# Design review: a minibinder against immunoglobulin superfamily member 3

The target is an Ig-like C2-type domain of human immunoglobulin superfamily member 3, and the binder is a 66-residue miniprotein. All structures and changes in binding described here are computed, and none has been checked by experiment.

Target sequence: PDSLQTTAMPQTLHRVEQDPLELTCEVASETIQHSHLSVAWLRQKVGEKPVEVISLSRDFMLHSSSEYAQRQSLGEVRLDKLGRTTFRLTIFHLQPSDQGEFYCEAAEWIQDPDGSWYAM

Starting design: MKASNFIVAFFDDGEALAIPVDGDDKLREAVEDFIERAEKMSREERRRELEELLEWIEEYRRRKRQ

Computed backbone of the complex, before any changes:
Amino acid sequence: PDSLQTTAMPQTLHRVEQDPLELTCEVASETIQHSHLSVAWLRQKVGEKPVEVISLSRDFMLHSSSEYAQRQSLGEVRLDKLGRTTFRLTIFHLQPSDQGEFYCEAAEWIQDPDGSWYAM
Amino acid sequence: MKASNFIVAFFDDGEALAIPVDGDDKLREAVEDFIERAEKMSREERRRELEELLEWIEEYRRRKRQ
């Protein structure tokens, strides 16, 4: 069956200025077709809309919300593709504003012969 | 589709923790309870309590797979 799942491993961050926050997302894909993955990391605070921390589009373009854009451009917020289905969020110089629930979302995209894209 | 969830907490002594909740409401509740209690703990006590929480989470994950 074609389903997209992600998994994560536990980690602990002990000091903000010395140790970056590193979170890993493993995307499950059972598709045997050629496809592109998009992955986004989001932060959710109670009572607020989720904020995009950093994402990688199906066309391999990185994007961050305005809250994280400068940190992303300075290399302090990163999204690294470690393998076909493994993606790592890294945040250096973690700030109190980074508190909240972090999660990754992923989608698998198939391109039609006419060049249009659809999500699986 | 949310599959990789962590709660990140920042304490006044500069320590930050990222604790997995797997998109599971029971795990989220346990982690949030820990964070609330941990605000008044020493760093040593917090780390000891964190180890206990992580062991509980692994046990919970194991039971859920059964």

The binder meets the target through two strands. On strand 1, binder S4, F6 and V8 pair backbone to backbone with target C104, F102 and G100, while binder F10 rests against target V16, L94, Q95, P96 and Q99. On strand 2, binder E15 and A16 hydrogen-bond to target H14. Binder R28 reaches from helix 1 to form a salt bridge with target E101, and binder R47 reaches from helix 2 to target H14.

Each mutant is made from the current lead and judged against it, beginning with this design.

## The polar contacts at target H14 and E101

The mutant with E to D at position 15 is predicted to be affinity-lowering. Binder E15 lies against target H14 and hydrogen-bonds to it, whereas D15 only grazes target H14, R15 and V16. The charge is unchanged, so the shorter reach of aspartate is the likely cause.

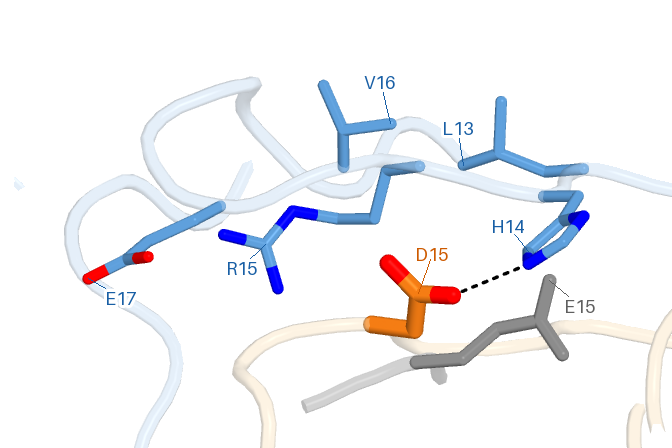
E to D at position 15, with the old side chain in gray, the new one in orange and target L13 through E17 in blue. These views use one predicted model apiece and draw its polar contacts as dashes; only those that persist from model to model count as bonds in the text.

R to N at position 28 is expected to be a large setback. The salt bridge from binder R28 to target E101 disappears, and N28 hardly reaches that carboxylate. Asparagine is short and neutral, which suggests that this helix position needs length, positive charge or both.

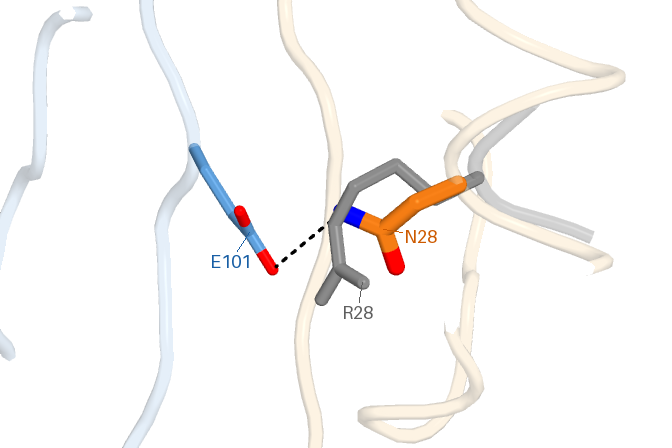
R to N at position 28, shown with target E101.

The mutant with E to N at position 15 is predicted to bind less tightly than the current lead. Binder N15 gives up target H14 and only skims target R15, V16 and E17. Elsewhere, binder A18 and I19 gain contacts with target L13 and T12, while binder S4 loses hydrogen bonds to target T7 and C104. Since aspartate and asparagine both fall short, length appears to matter here.

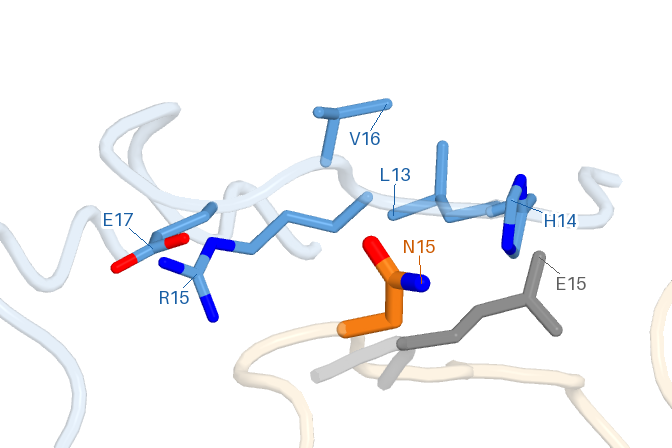
E to N at position 15, beside target H14, R15, V16 and E17.

## Along the binder's strands

V to N at position 8, compared with the current lead, is predicted to reduce affinity sharply. Binder V8 pairs with the backbone of target G100 and leans on target F102. The mutant cannot be placed reliably on the target, so its contacts are unknown. A polar amide plausibly suits this aromatic neighbor poorly, and asparagine also favors strands less than valine does.

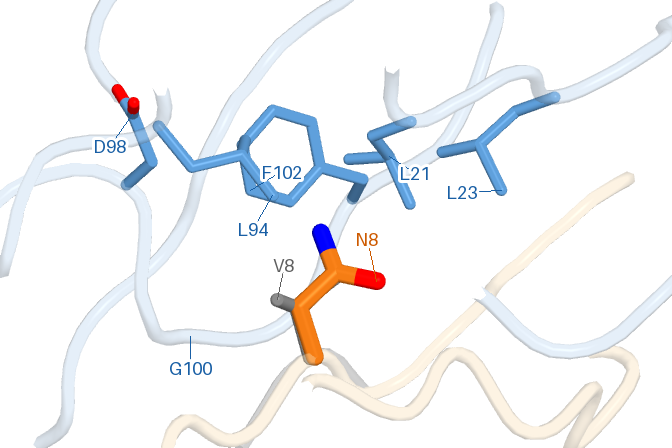
V to N at position 8, with target L21, L23, L94, G100 and F102.

With A to S at position 16, the computed affinity moves downward. The backbone bond between binder A16 and target H14 is lost, and S16 sits only loosely near target H14, R15 and L94. One reading is that a hydroxyl is costly to bury near a leucine when it finds no hydrogen-bonding partner.

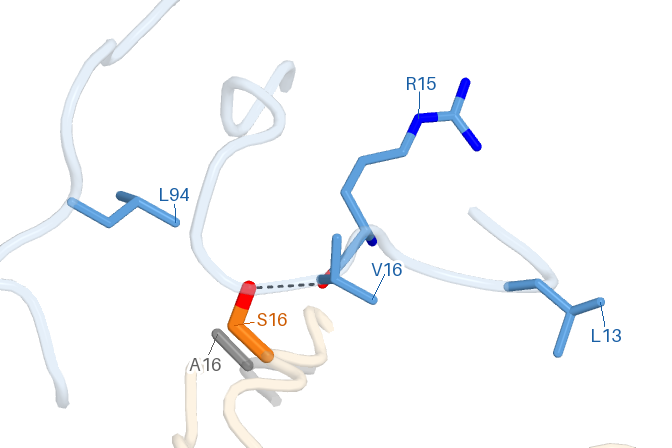
A to S at position 16, among target L13, R15, V16 and L94.

The mutant with P to Y at position 20 is modelled as affinity-preserving. Binder P20, on strand 2, makes only glancing contact with target P10. Y20 settles against target A8, but binder S4 loses its backbone hydrogen bond to target T6. The gain and loss may offset each other, and the lead keeps proline.

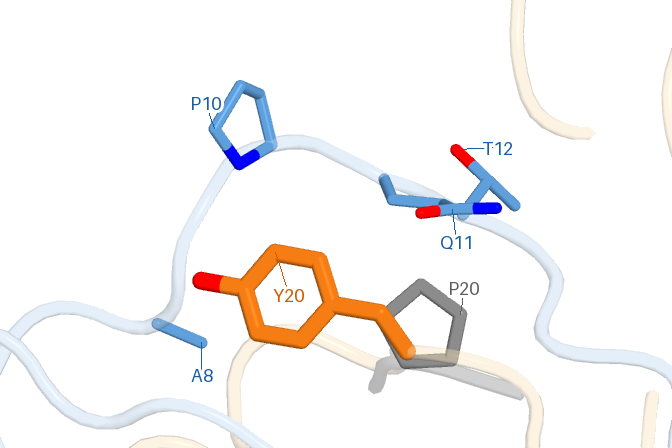
P to Y at position 20, near target A8, P10, Q11 and T12.

A to P at position 16 is predicted to be a severe setback. Binder P16 touches target V16 and L94 but makes no backbone bond to target H14. Binder E15 gains contact with target R15, and binder N5 comes away from target Y103. Proline lacks an amide hydrogen and restricts the backbone, so it probably distorts the way strand 2 meets the target.

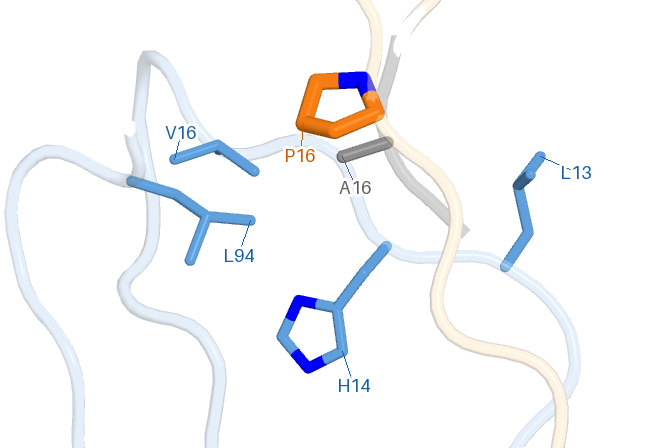
A to P at position 16, with target L13, H14, V16 and L94.

The mutant with F to L at position 6 is expected to bind more weakly than the current lead. Binder F6 spans target A8, M9 and L23. Of these, L6 retains only L23, although it still pairs with target F102. Binder S4 also loses hydrogen bonds to target T7 and C104. Leucine is hydrophobic too, but it seems too small to cover the surface that the ring does.

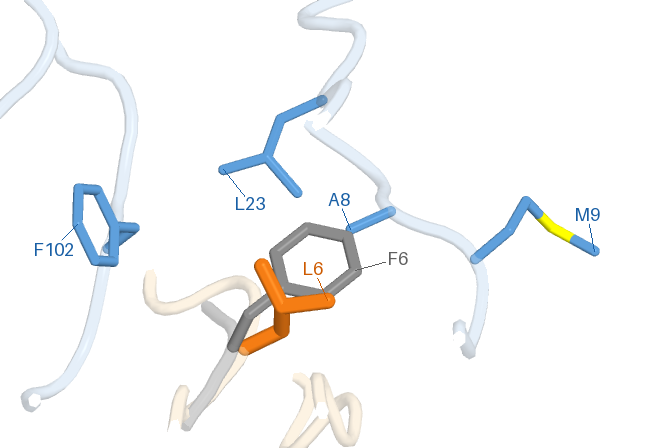
F to L at position 6, among target A8, M9, L23 and F102.

A to Y at position 18, set against the current lead, is predicted to reduce affinity. Binder A18 lightly brushes target Q11 through L13, L21 and L23. Y18 hydrogen-bonds to target Q11 and presses against it and target L21 and L23, and binder M1 gains contacts as well. However, binder S4 loses hydrogen bonds to target T6 and T7, and binder N5 no longer rests on target E101. The bulky ring may be accommodated at the expense of strand 1.

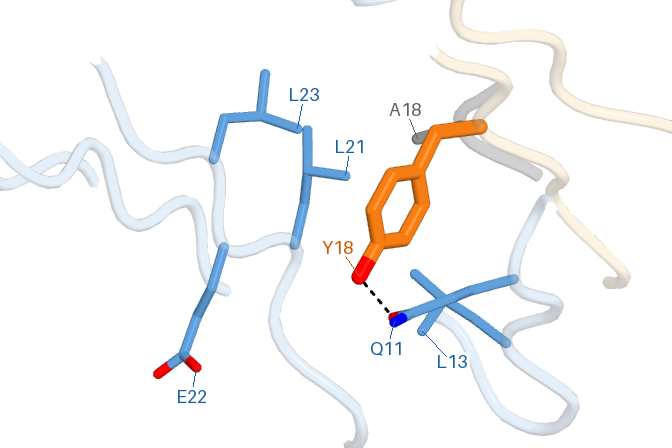
A to Y at position 18, with target Q11, L13, L21 and L23.

With A to M at position 16, the modelled affinity falls. The backbone partner of this binder residue changes from target H14 to R15, and M16 lies against target R15, L21 and L94. The added packing does not explain a loss, though the new pairing hints that the long side chain displaces the strand.

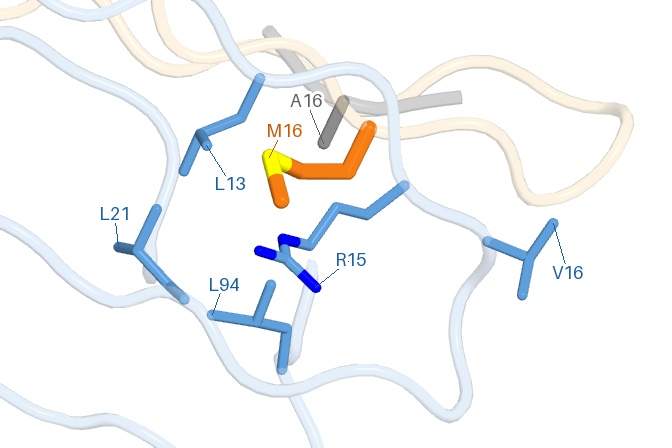
A to M at position 16, near target R15, V16, L21 and L94.

The mutant with S to T at position 4 is computed to be affinity-preserving. Binder S4 hydrogen-bonds to target T6, T7 and C104, whereas T4 has only faint contact with target T6, T7, F102 and Y103. The contacts alone would suggest a loss, so this end of strand 1 may contribute less than it appears to. Serine stays in the lead.

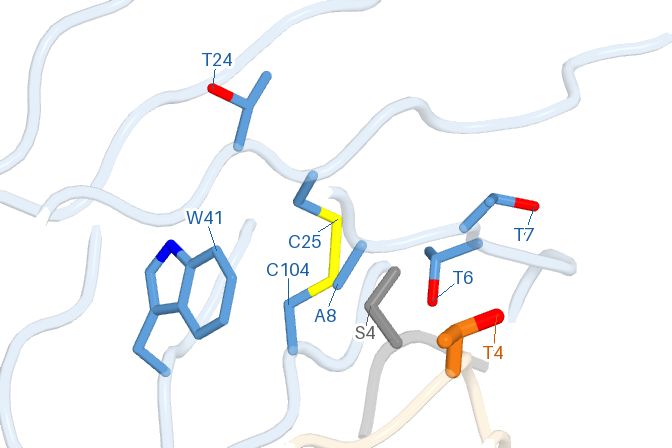
S to T at position 4, with target T6, T7, A8 and C104.

A to I at position 16 is expected to be a wash, and it is not carried forward. Binder I16 loses the backbone bond to target H14 and rests on target L94. Losing that bond therefore cannot by itself explain the serine, proline and methionine results. Isoleucine is nonpolar, β-branched and well suited to strands, which may let it compensate where they cannot.

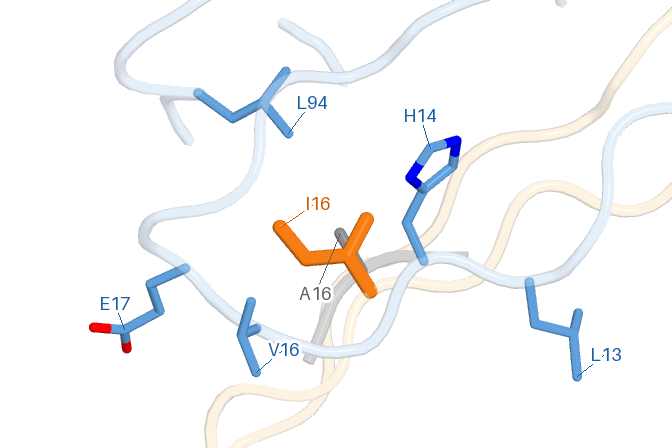
A to I at position 16, beside target L13, H14, V16 and L94.

## Helix 1 and the target surface from L94 to E101

The mutant with E to R at position 32 is predicted to bind more tightly than the current lead. Binder E32 has no lasting contact with the target, while R32 joins binder R28, a helical turn away, in salt-bridging target E101. Replacing a negative charge with a long, positive side chain near this carboxylate apparently outweighs the lost backbone bond between binder S4 and target C104. This mutant becomes the current lead.

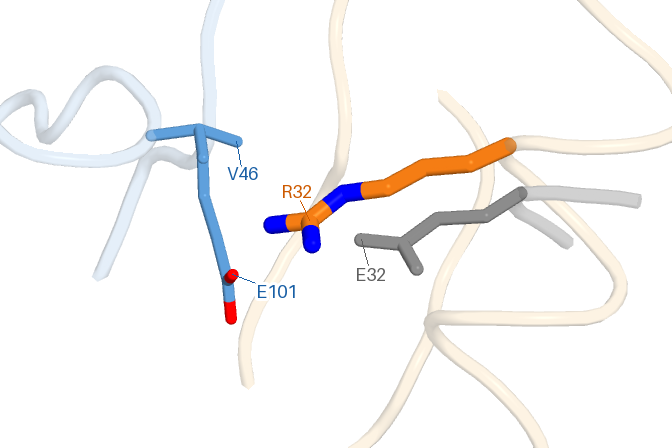
E to R at position 32, shown with target V46 and E101.

F to Q at position 10, compared with this new lead, is predicted to preserve affinity. Binder F10 covers target L94, Q95, P96 and Q99. Q10 keeps only its packing and backbone hydrogen bond with target Q99. The ring's wider coverage of this loop seems to add little, though the lead retains phenylalanine.

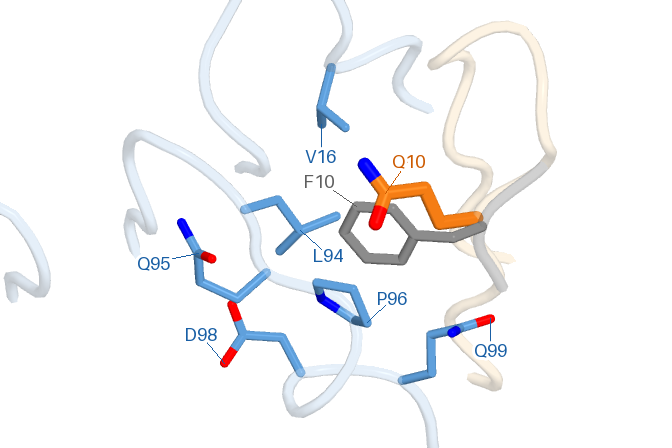
F to Q at position 10, with target L94, Q95, P96 and Q99.

## Strand 2 beside target Q11 to L13

With L to F at position 17, the predicted affinity moves upward. Binder L17 scarcely meets target L13, whereas F17 lies against target T12. A broad, flat ring probably covers the neighboring target strand better than leucine can. The mutation joins R32 in the current lead.

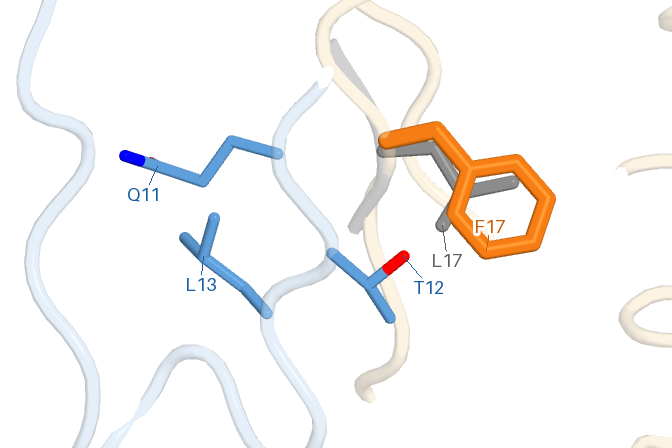
L to F at position 17, alongside target Q11, T12 and L13.

The mutant with A to E at position 18 is modelled as affinity-lowering. In the current lead, binder A18 pairs with the backbone of target Q11. E18 pairs with target L13 instead, contacts target P10, L21 and L23, and forms a salt bridge with target R15. The altered pairing and a charge beside leucines may cost more than the bridge returns. Together with the tyrosine result, this suggests limited room for a large side chain.

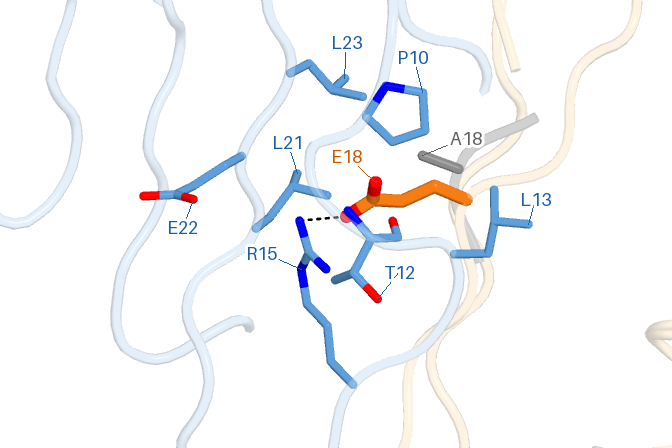
A to E at position 18, among target P10, L13, R15, L21 and L23.

## The whole interface

The best design overall carries E to R at position 32 and L to F at position 17, and it is predicted to bind far better than the starting design.

Final design: MKASNFIVAFFDDGEAFAIPVDGDDKLREAVRDFIERAEKMSREERRRELEELLEWIEEYRRRKRQ

In its confidently modelled complex, strand 1 pairs with target G100, F102 and C104, and strand 2 pairs with target Q11, L13 and V16. Binder F6 now sits against target L23 and W41, and binder R32 touches target V46 as well as E101.

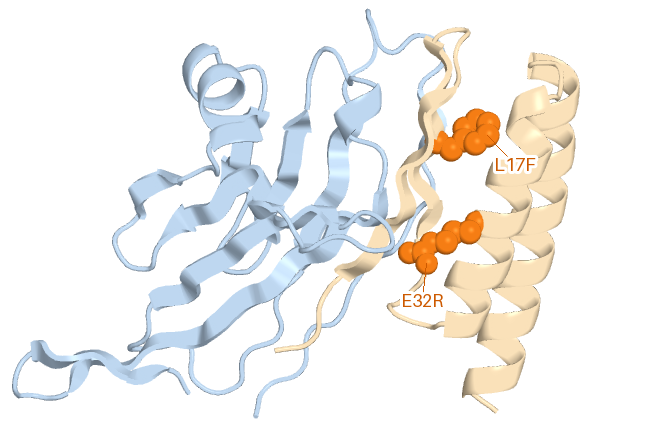
The final complex, with the target in pale blue, the binder in pale orange and the changed binder side chains, F17 and R32, as orange spheres.

The predictions favor a binder that pairs with both target strands and presents arginines at positions 28 and 32 to target E101. On strand 1, they favor phenylalanine over leucine at position 6 and a nonpolar valine at position 8. On strand 2, they favor alanine or isoleucine at 16, an aromatic ring at 17 and a small side chain at 18. Glutamate is preferred to shorter residues at 15, although its contact with target H14 is not evident in the final complex. Binder positions 4, 10 and 20 each tolerate the one substitution tried.

The largest predicted penalties come from a polar amide at position 8, proline at 16 and loss of the arginine at 28. Serine or methionine at 16 and tyrosine or glutamate at 18 are also disfavored, even where they add contacts.